The target is an NTF2 fold immunity protein domain-containing protein from Volucribacter amazonae.

Target sequence: MEKESLNKHSTTNDEQQVKNIIIEFTNVMNKWEKKFCRNSSDPKLAIEIKDIFDKYCTKKDRKYGRPNALSAGDPPEYDVKHNIIEKIEKEKNKFIVYIQQTNRFKQLYRIFVVKNRDKQFKIDRKERFSSPDNKWERVGL

Starting binder: MSEKIKKILDGFDEIYKKAIKEAKKKNASKDKLEYLKKQYDYFKKLKKMVAKSKNPKKILEYLYFRAEDARKEVFPDFPRETLDKLKELISELE

Co-folded model of the target and the binder:
Amino acid sequence: MEKESLNKHSTTNDEQQVKNIIIEFTNVMNKWEKKFCRNSSDPKLAIEIKDIFDKYCTKKDRKYGRPNALSAGDPPEYDVKHNIIEKIEKEKNKFIVYIQQTNRFKQLYRIFVVKNRDKQFKIDRKERFSSPDNKWERVGL
Amino acid sequence: MSEKIKKILDGFDEIYKKAIKEAKKKNASKDKLEYLKKQYDYFKKLKKMVAKSKNPKKILEYLYFRAEDARKEVFPDFPRETLDKLKELISELE
């Protein structure tokens, strides 16, 4: 296919890898959220969410929220059909991925992705836009 | 502010107050208690904004997300019924 020459959206190899990580994370989190909604008492859920975070996310102490507190959105918070990547900004070894939801009252998120020493892309944190305060506020993944 | 909105927001007010009381009673960590107090303070700010707003829908949507965050992060026992009632009310607004 001739798509390699289609760069009017300024997509780079790094941006494509970041996009792929976000999509993969979204898909695995969607499946995990659906399992949680079917049976929130399933003991495998705690193991599975920690495995997801170990694979896709930076290693840091996340005191609140997932993976240490188990919860799911209704409808699911992560869904590729409803989480539209609007743009990706690059700052050195950081990428900021802006995501517009089409469900869940059309929340606007951004996810910070970092490139580690091993040149792997990892999800670091998430922010939600607060329209009442006109600012970005940190939320859990 | 309509009576439906007021009743729902008063319910949220009681949920936050009870959560803070229970956290103190159970000697929750200082970080957890401080988080709950910040969430309640912000809820009170949003409640005042709703009371003054002609078109409170966007503020109520954000109130919903803040309550959902609190439920996900520190008290998963936050009543789902109360969240569902707010979601339903918001869907009725223009």

All structures and changes in binding described here are computed, and none has been checked by experiment.

## Design 1: E61D

The starting binder is the first reference, and its E61, in helix 3, packs against target F105. With E61D the modelled interaction gets much weaker, and the replacement is dropped. No reliable pose emerges. Aspartate keeps the charge but is shorter, so it may meet the aromatic ring less comfortably.

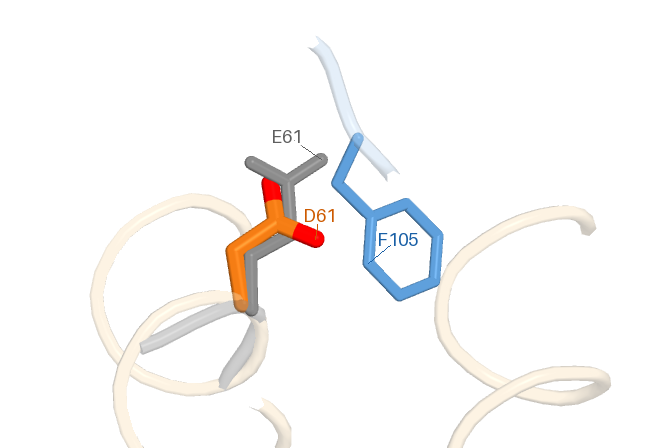
E61D overlaid on the reference pose near target F105, with the old side chain gray, the new one orange and the target blue. Only one of the repeated predictions is pictured each time, with dashes for its possible hydrogen bonds; the description keeps to bonds found in a majority of the models.

## Design 2: E68Q

Binder E68, also in helix 3, forms a salt bridge with target R104. The calculation strongly disfavors E68Q and cannot place the binder with confidence. Glutamine is similar in size but neutral, which suggests that the charge matters here. The reference stands.

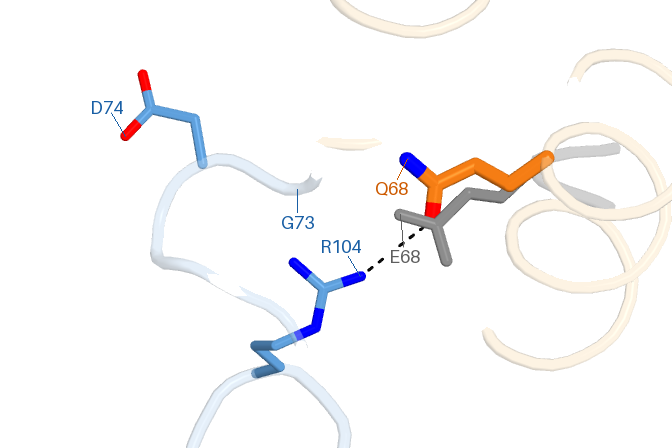
E68Q with target G73, D74 and R104.

## Design 3: D69W

The neighboring binder residue, D69, pairs with target R128. D69W is predicted to be very harmful and is discarded. The pose becomes uncertain, perhaps because a bulky ring is hard to accommodate where a small acid sat.

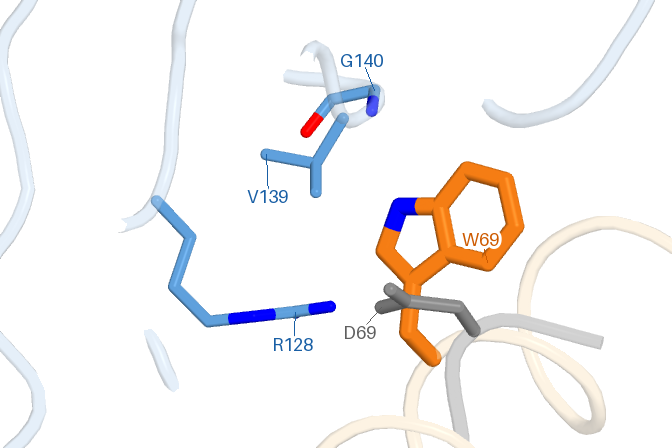
D69W overlaid on the reference pose, with target R128, V139 and G140.

## Design 4: E73L

Binder E73, late in helix 3, packs on target Y64 and G65 and hydrogen-bonds to the backbone of G140. E73L is about level by the score, so the reference is retained. Leucine keeps only the G65 contact, implying that the hydrogen bond is dispensable.

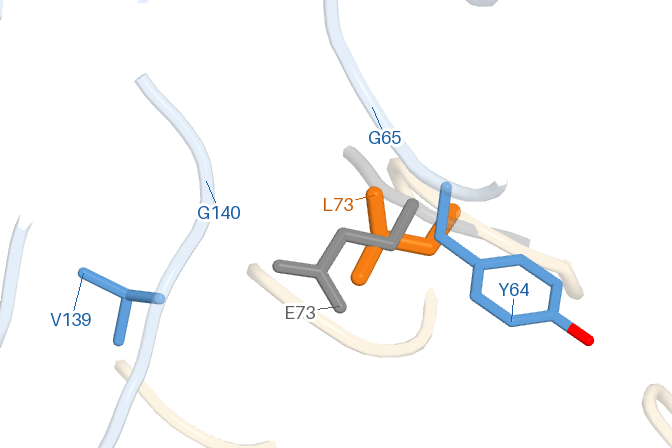
E73L with target Y64, G65, V139 and G140.

## Design 5: E61W

E61W puts a large aromatic side chain where the binder's glutamate lies against target F105. This design is expected to be a far weaker binder and is set aside. No dependable pose shows the rings stacking, and tryptophan may simply need too much room.

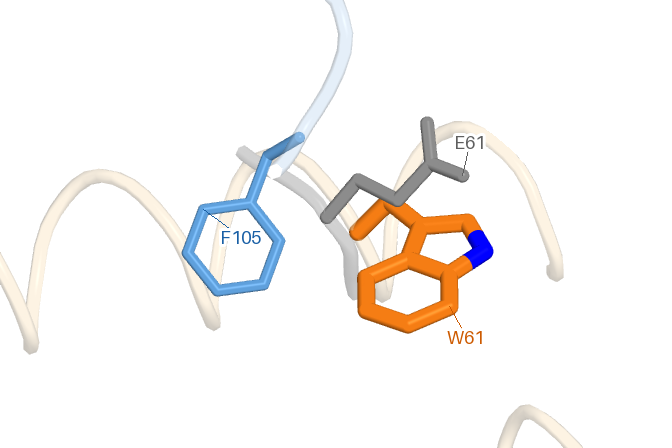
E61W beside target F105.

## Design 6: K45Q

In binder helix 2, K45 makes a salt bridge with target D133. The modelled interaction weakens sharply with K45Q, leaving the reference unchanged. The binder's placement is uncertain, plausibly because a neutral amide leaves D133 without a positive partner.

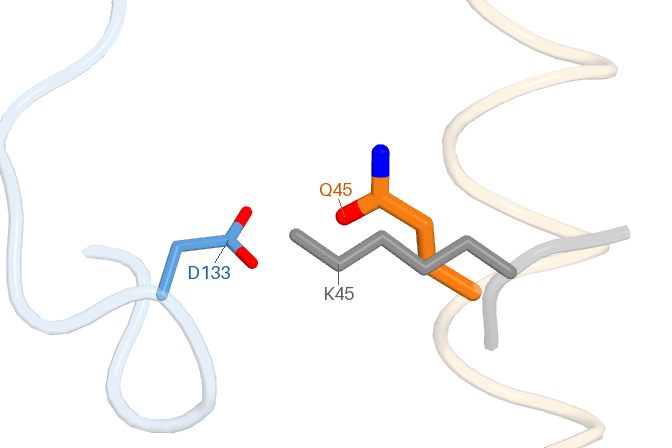
K45Q beside target D133.

## Design 7: M49E+R66E

Binder M49, in helix 2, packs on target P132, while binder R66, in helix 3, bridges to target E137 and lies near the like-charged R128. M49E+R66E is far inferior by the score and is not kept. There is no trustworthy pose. Burying an acid against proline or facing E137 with another glutamate could each be costly, and the pair cannot separate these effects.

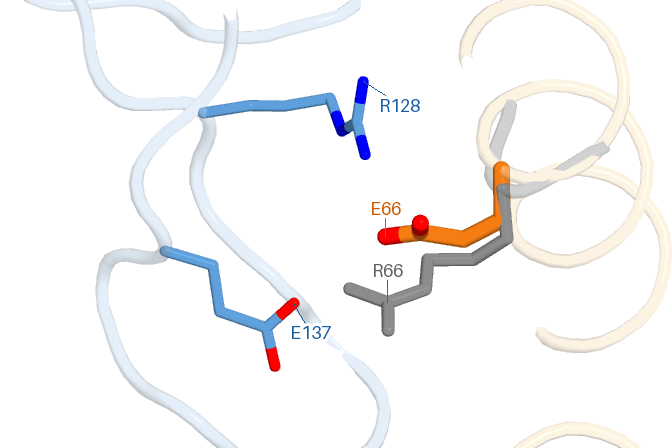
R66E overlaid on the reference pose, with target R128 and E137.

## Design 8: E73R

E73R reverses the charge of the binder residue that touches target Y64, G65 and G140. It is heavily disfavored by the calculation, gives no settled pose and is dropped. Since leucine is tolerated, arginine's length or positive charge, near target K63 and R66, is a likelier cause than loss of the acid.

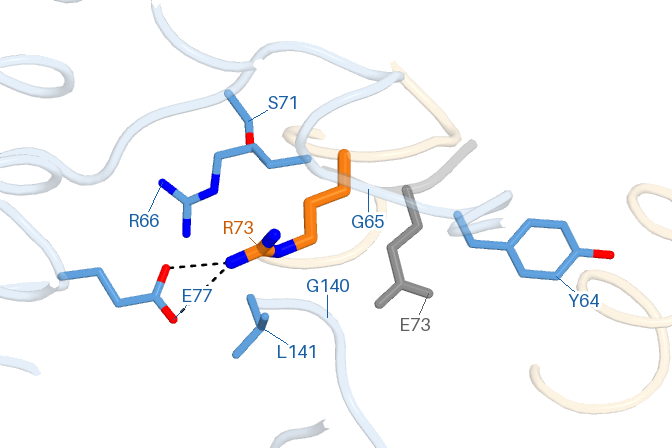
E73R with target Y64, G65, R66, S71, E77, G140 and L141.

## Design 9: Y42F+F65W

Binder Y42, in helix 2, hydrogen-bonds to target S130 and D133, and binder F65, in helix 3, packs on target R104, F105 and Q107. Y42F+F65W is predicted to be harmful, and the starting binder remains the reference. With the pose in doubt, either the missing hydroxyl or the larger ring could be responsible.

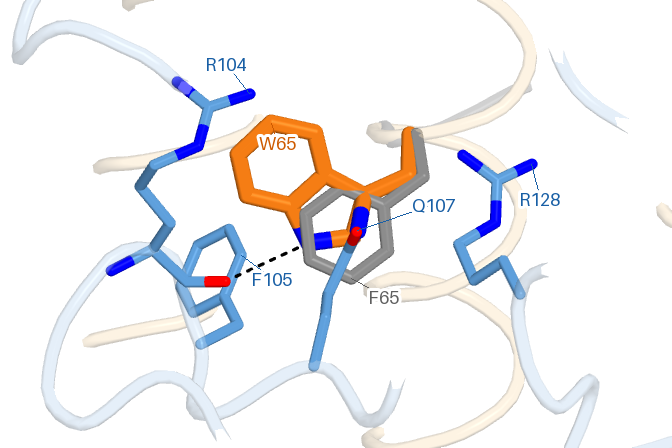
F65W with target R104, F105, Q107 and R128.

## Design 10: Y35F

Binder Y35, in helix 2, has no consistent contact with the target. With Y35F the modelled interaction gets stronger, and this design becomes the reference. F35 packs on target Y64, and binder E73 gains a hydrogen bond to the backbone of target G65. Removing the hydroxyl probably lets the ring settle against its aromatic neighbor.

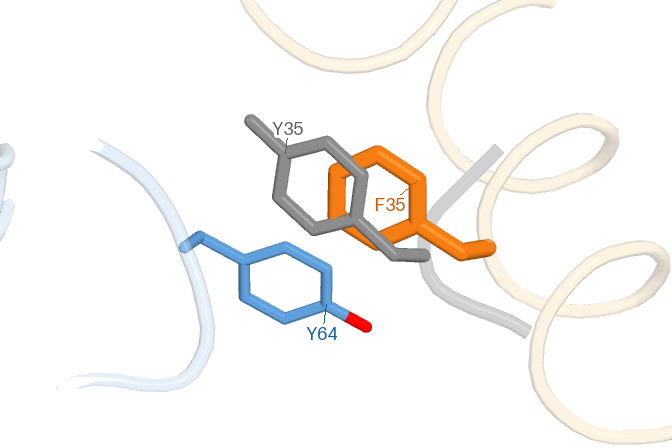
Y35F beside target Y64.

## Design 11: Y62E+F65I

In the reference, binder Y62 of helix 3 hydrogen-bonds to target R128 and E137 and also packs on S130 and P132. Binder F65 touches target R104, F105, Q107 and R128. The calculation favors Y62E+F65I, and both replacements are carried forward.

E62 forms a salt bridge with R128, hydrogen-bonds to S130 and still touches P132. I65 keeps the packing on F105, Q107 and R128, while binder M49 loses contact with P132. An acid may suit the arginine and a compact hydrophobe the adjoining patch, but neither can be credited alone.

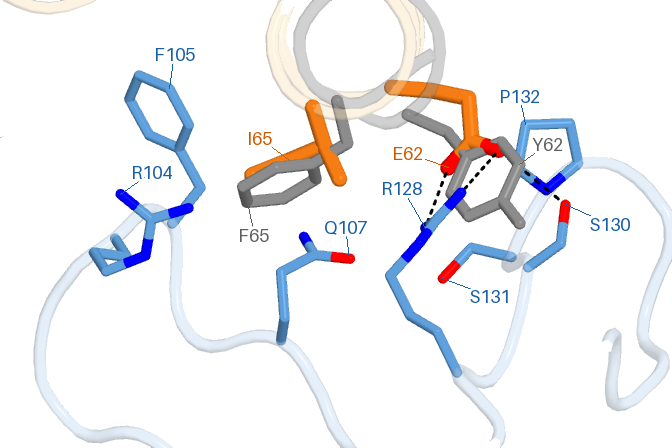
Y62E+F65I with target R104, F105, Q107, R128, S130, S131 and P132.

## Design 12: L46Q+E61A

Binder L46, in helix 2, rests on target P132, and binder E61 on target F105. L46Q+E61A is expected to be a weaker binder, so design 11 remains the reference. Q46 only grazes P132 and D133, whereas A61 still touches F105. Binder K87 gains contact with F105, but I65 loses it, and the bridge from binder K45 to D133 disappears. Poorer nonpolar packing is a plausible cause, though either replacement could be behind it.

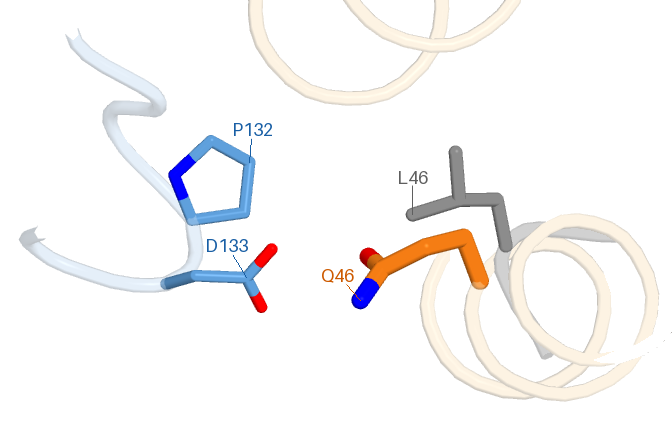
L46Q with target P132 and D133.

## Design 13: K45R

K45R exchanges one base for another at the binder's salt bridge to target D133. It is predicted to be harmless but no help, and is not adopted. Arginine keeps the bridge. Set beside K45Q, this suggests that charge counts for more than shape here.

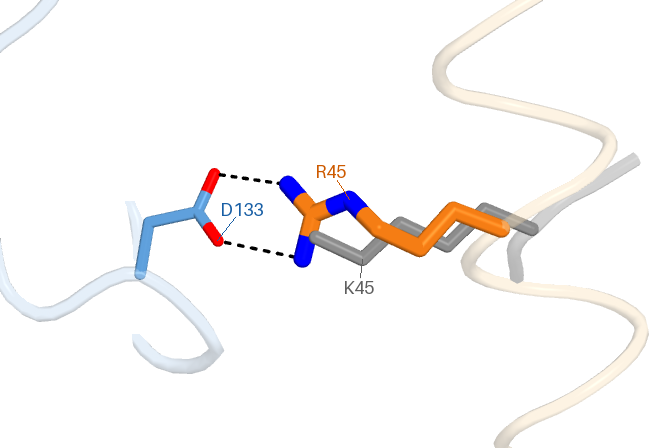
K45R beside target D133.

## Design 14: F75Q

Binder F75, in the loop after helix 3, makes no lasting target contact. F75Q is superior by the score and becomes the reference. Glutamine just brushes target L70 and S71. Binder M49 regains target P132, while binder E62 loses its bridge to R128. A polar residue may suit this edge of the interface, but the contacts do not clearly explain the gain.

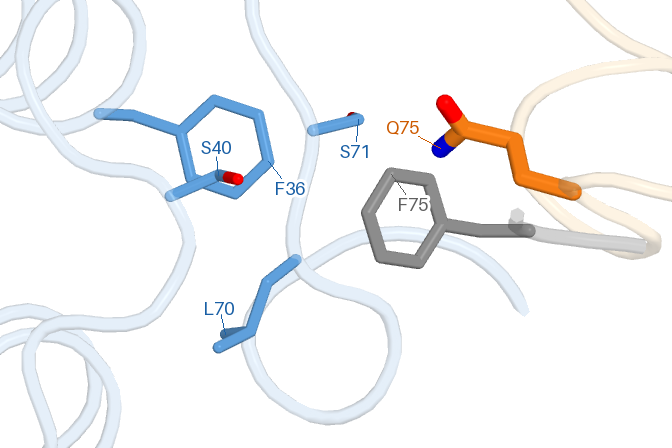
F75Q with target F36, S40, L70 and S71.

## Design 15: Y64V+E73V

Binder Y64, in helix 3, packs on target F105. Binder E73 touches the target's own Y64 and hydrogen-bonds to the G65 backbone. Y64V+E73V makes the modelled interaction much weaker and is discarded. Both valines keep the packing partners, but the hydrogen bond is gone, and binder E62 replaces D69 in bridging to target R128. Valine covers less surface and is a poor helix former, which could matter at either position.

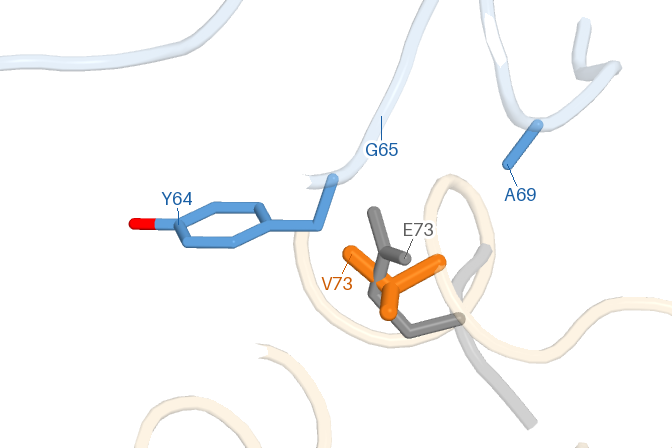
E73V with target Y64, G65 and A69.

## Design 16: Y42K

Binder Y42 hydrogen-bonds to target S130 and D133 and packs against the latter. Y42K is predicted to be helpful and is kept. K42 forms a salt bridge with D133, binder R66 gains one too, and binder K45 loses its own. Binder E62 takes over target R128 from D69 and moves close to the like-charged D133. The lysine probably helps by placing positive charge near both acids.

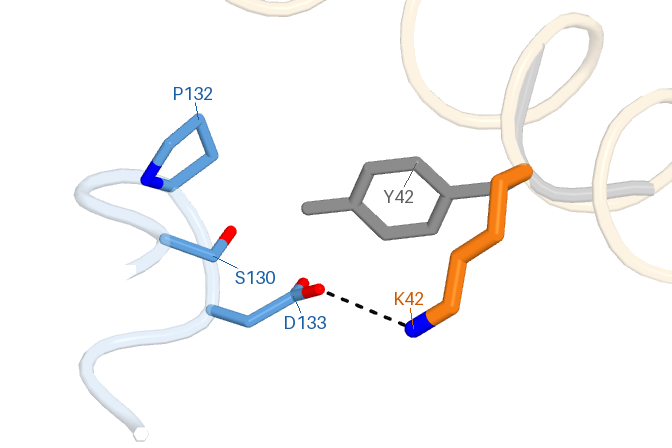
Y42K with target S130, P132 and D133.

## What the target wants from a binder

The best design overall is design 16, carrying Y35F+Y42K+Y62E+F65I+F75Q. It has a confidently modelled interface and is expected to be a far stronger binder than the start.

Final binder: MSEKIKKILDGFDEIYKKAIKEAKKKNASKDKLEFLKKQYDKFKKLKKMVAKSKNPKKILEELYIRAEDARKEVQPDFPRETLDKLKELISELE

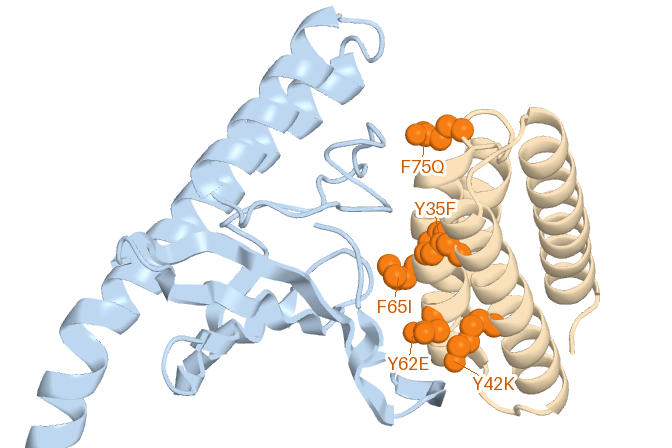
The final complex, with the target pale blue, the binder pale orange and the side chains that differ from the start as orange spheres.

The predictions favor complementary charges at the target's charged sites. Binder E68 meets target R104, and E62 meets R128. Target D133 wants a base nearby, supplied in the final binder by K42 and R66, with R66 also reaching E137.

They also favor close packing between these sites: binder F35 on target Y64, L46 on P132, and E61, Y64 and I65 around F105. At binder loop position 75, glutamine is preferred to phenylalanine and, in the final model, hydrogen-bonds to the backbone of target L70.

The calculations argue against aspartate or tryptophan at binder position 61, tryptophan at 69, arginine at 73, and neutralizing E68, or K45 when it is the only base paired with D133. The pairs M49E+R66E, Y42F+F65W, L46Q+E61A and Y64V+E73V are also disfavored, although their individual replacements remain untested.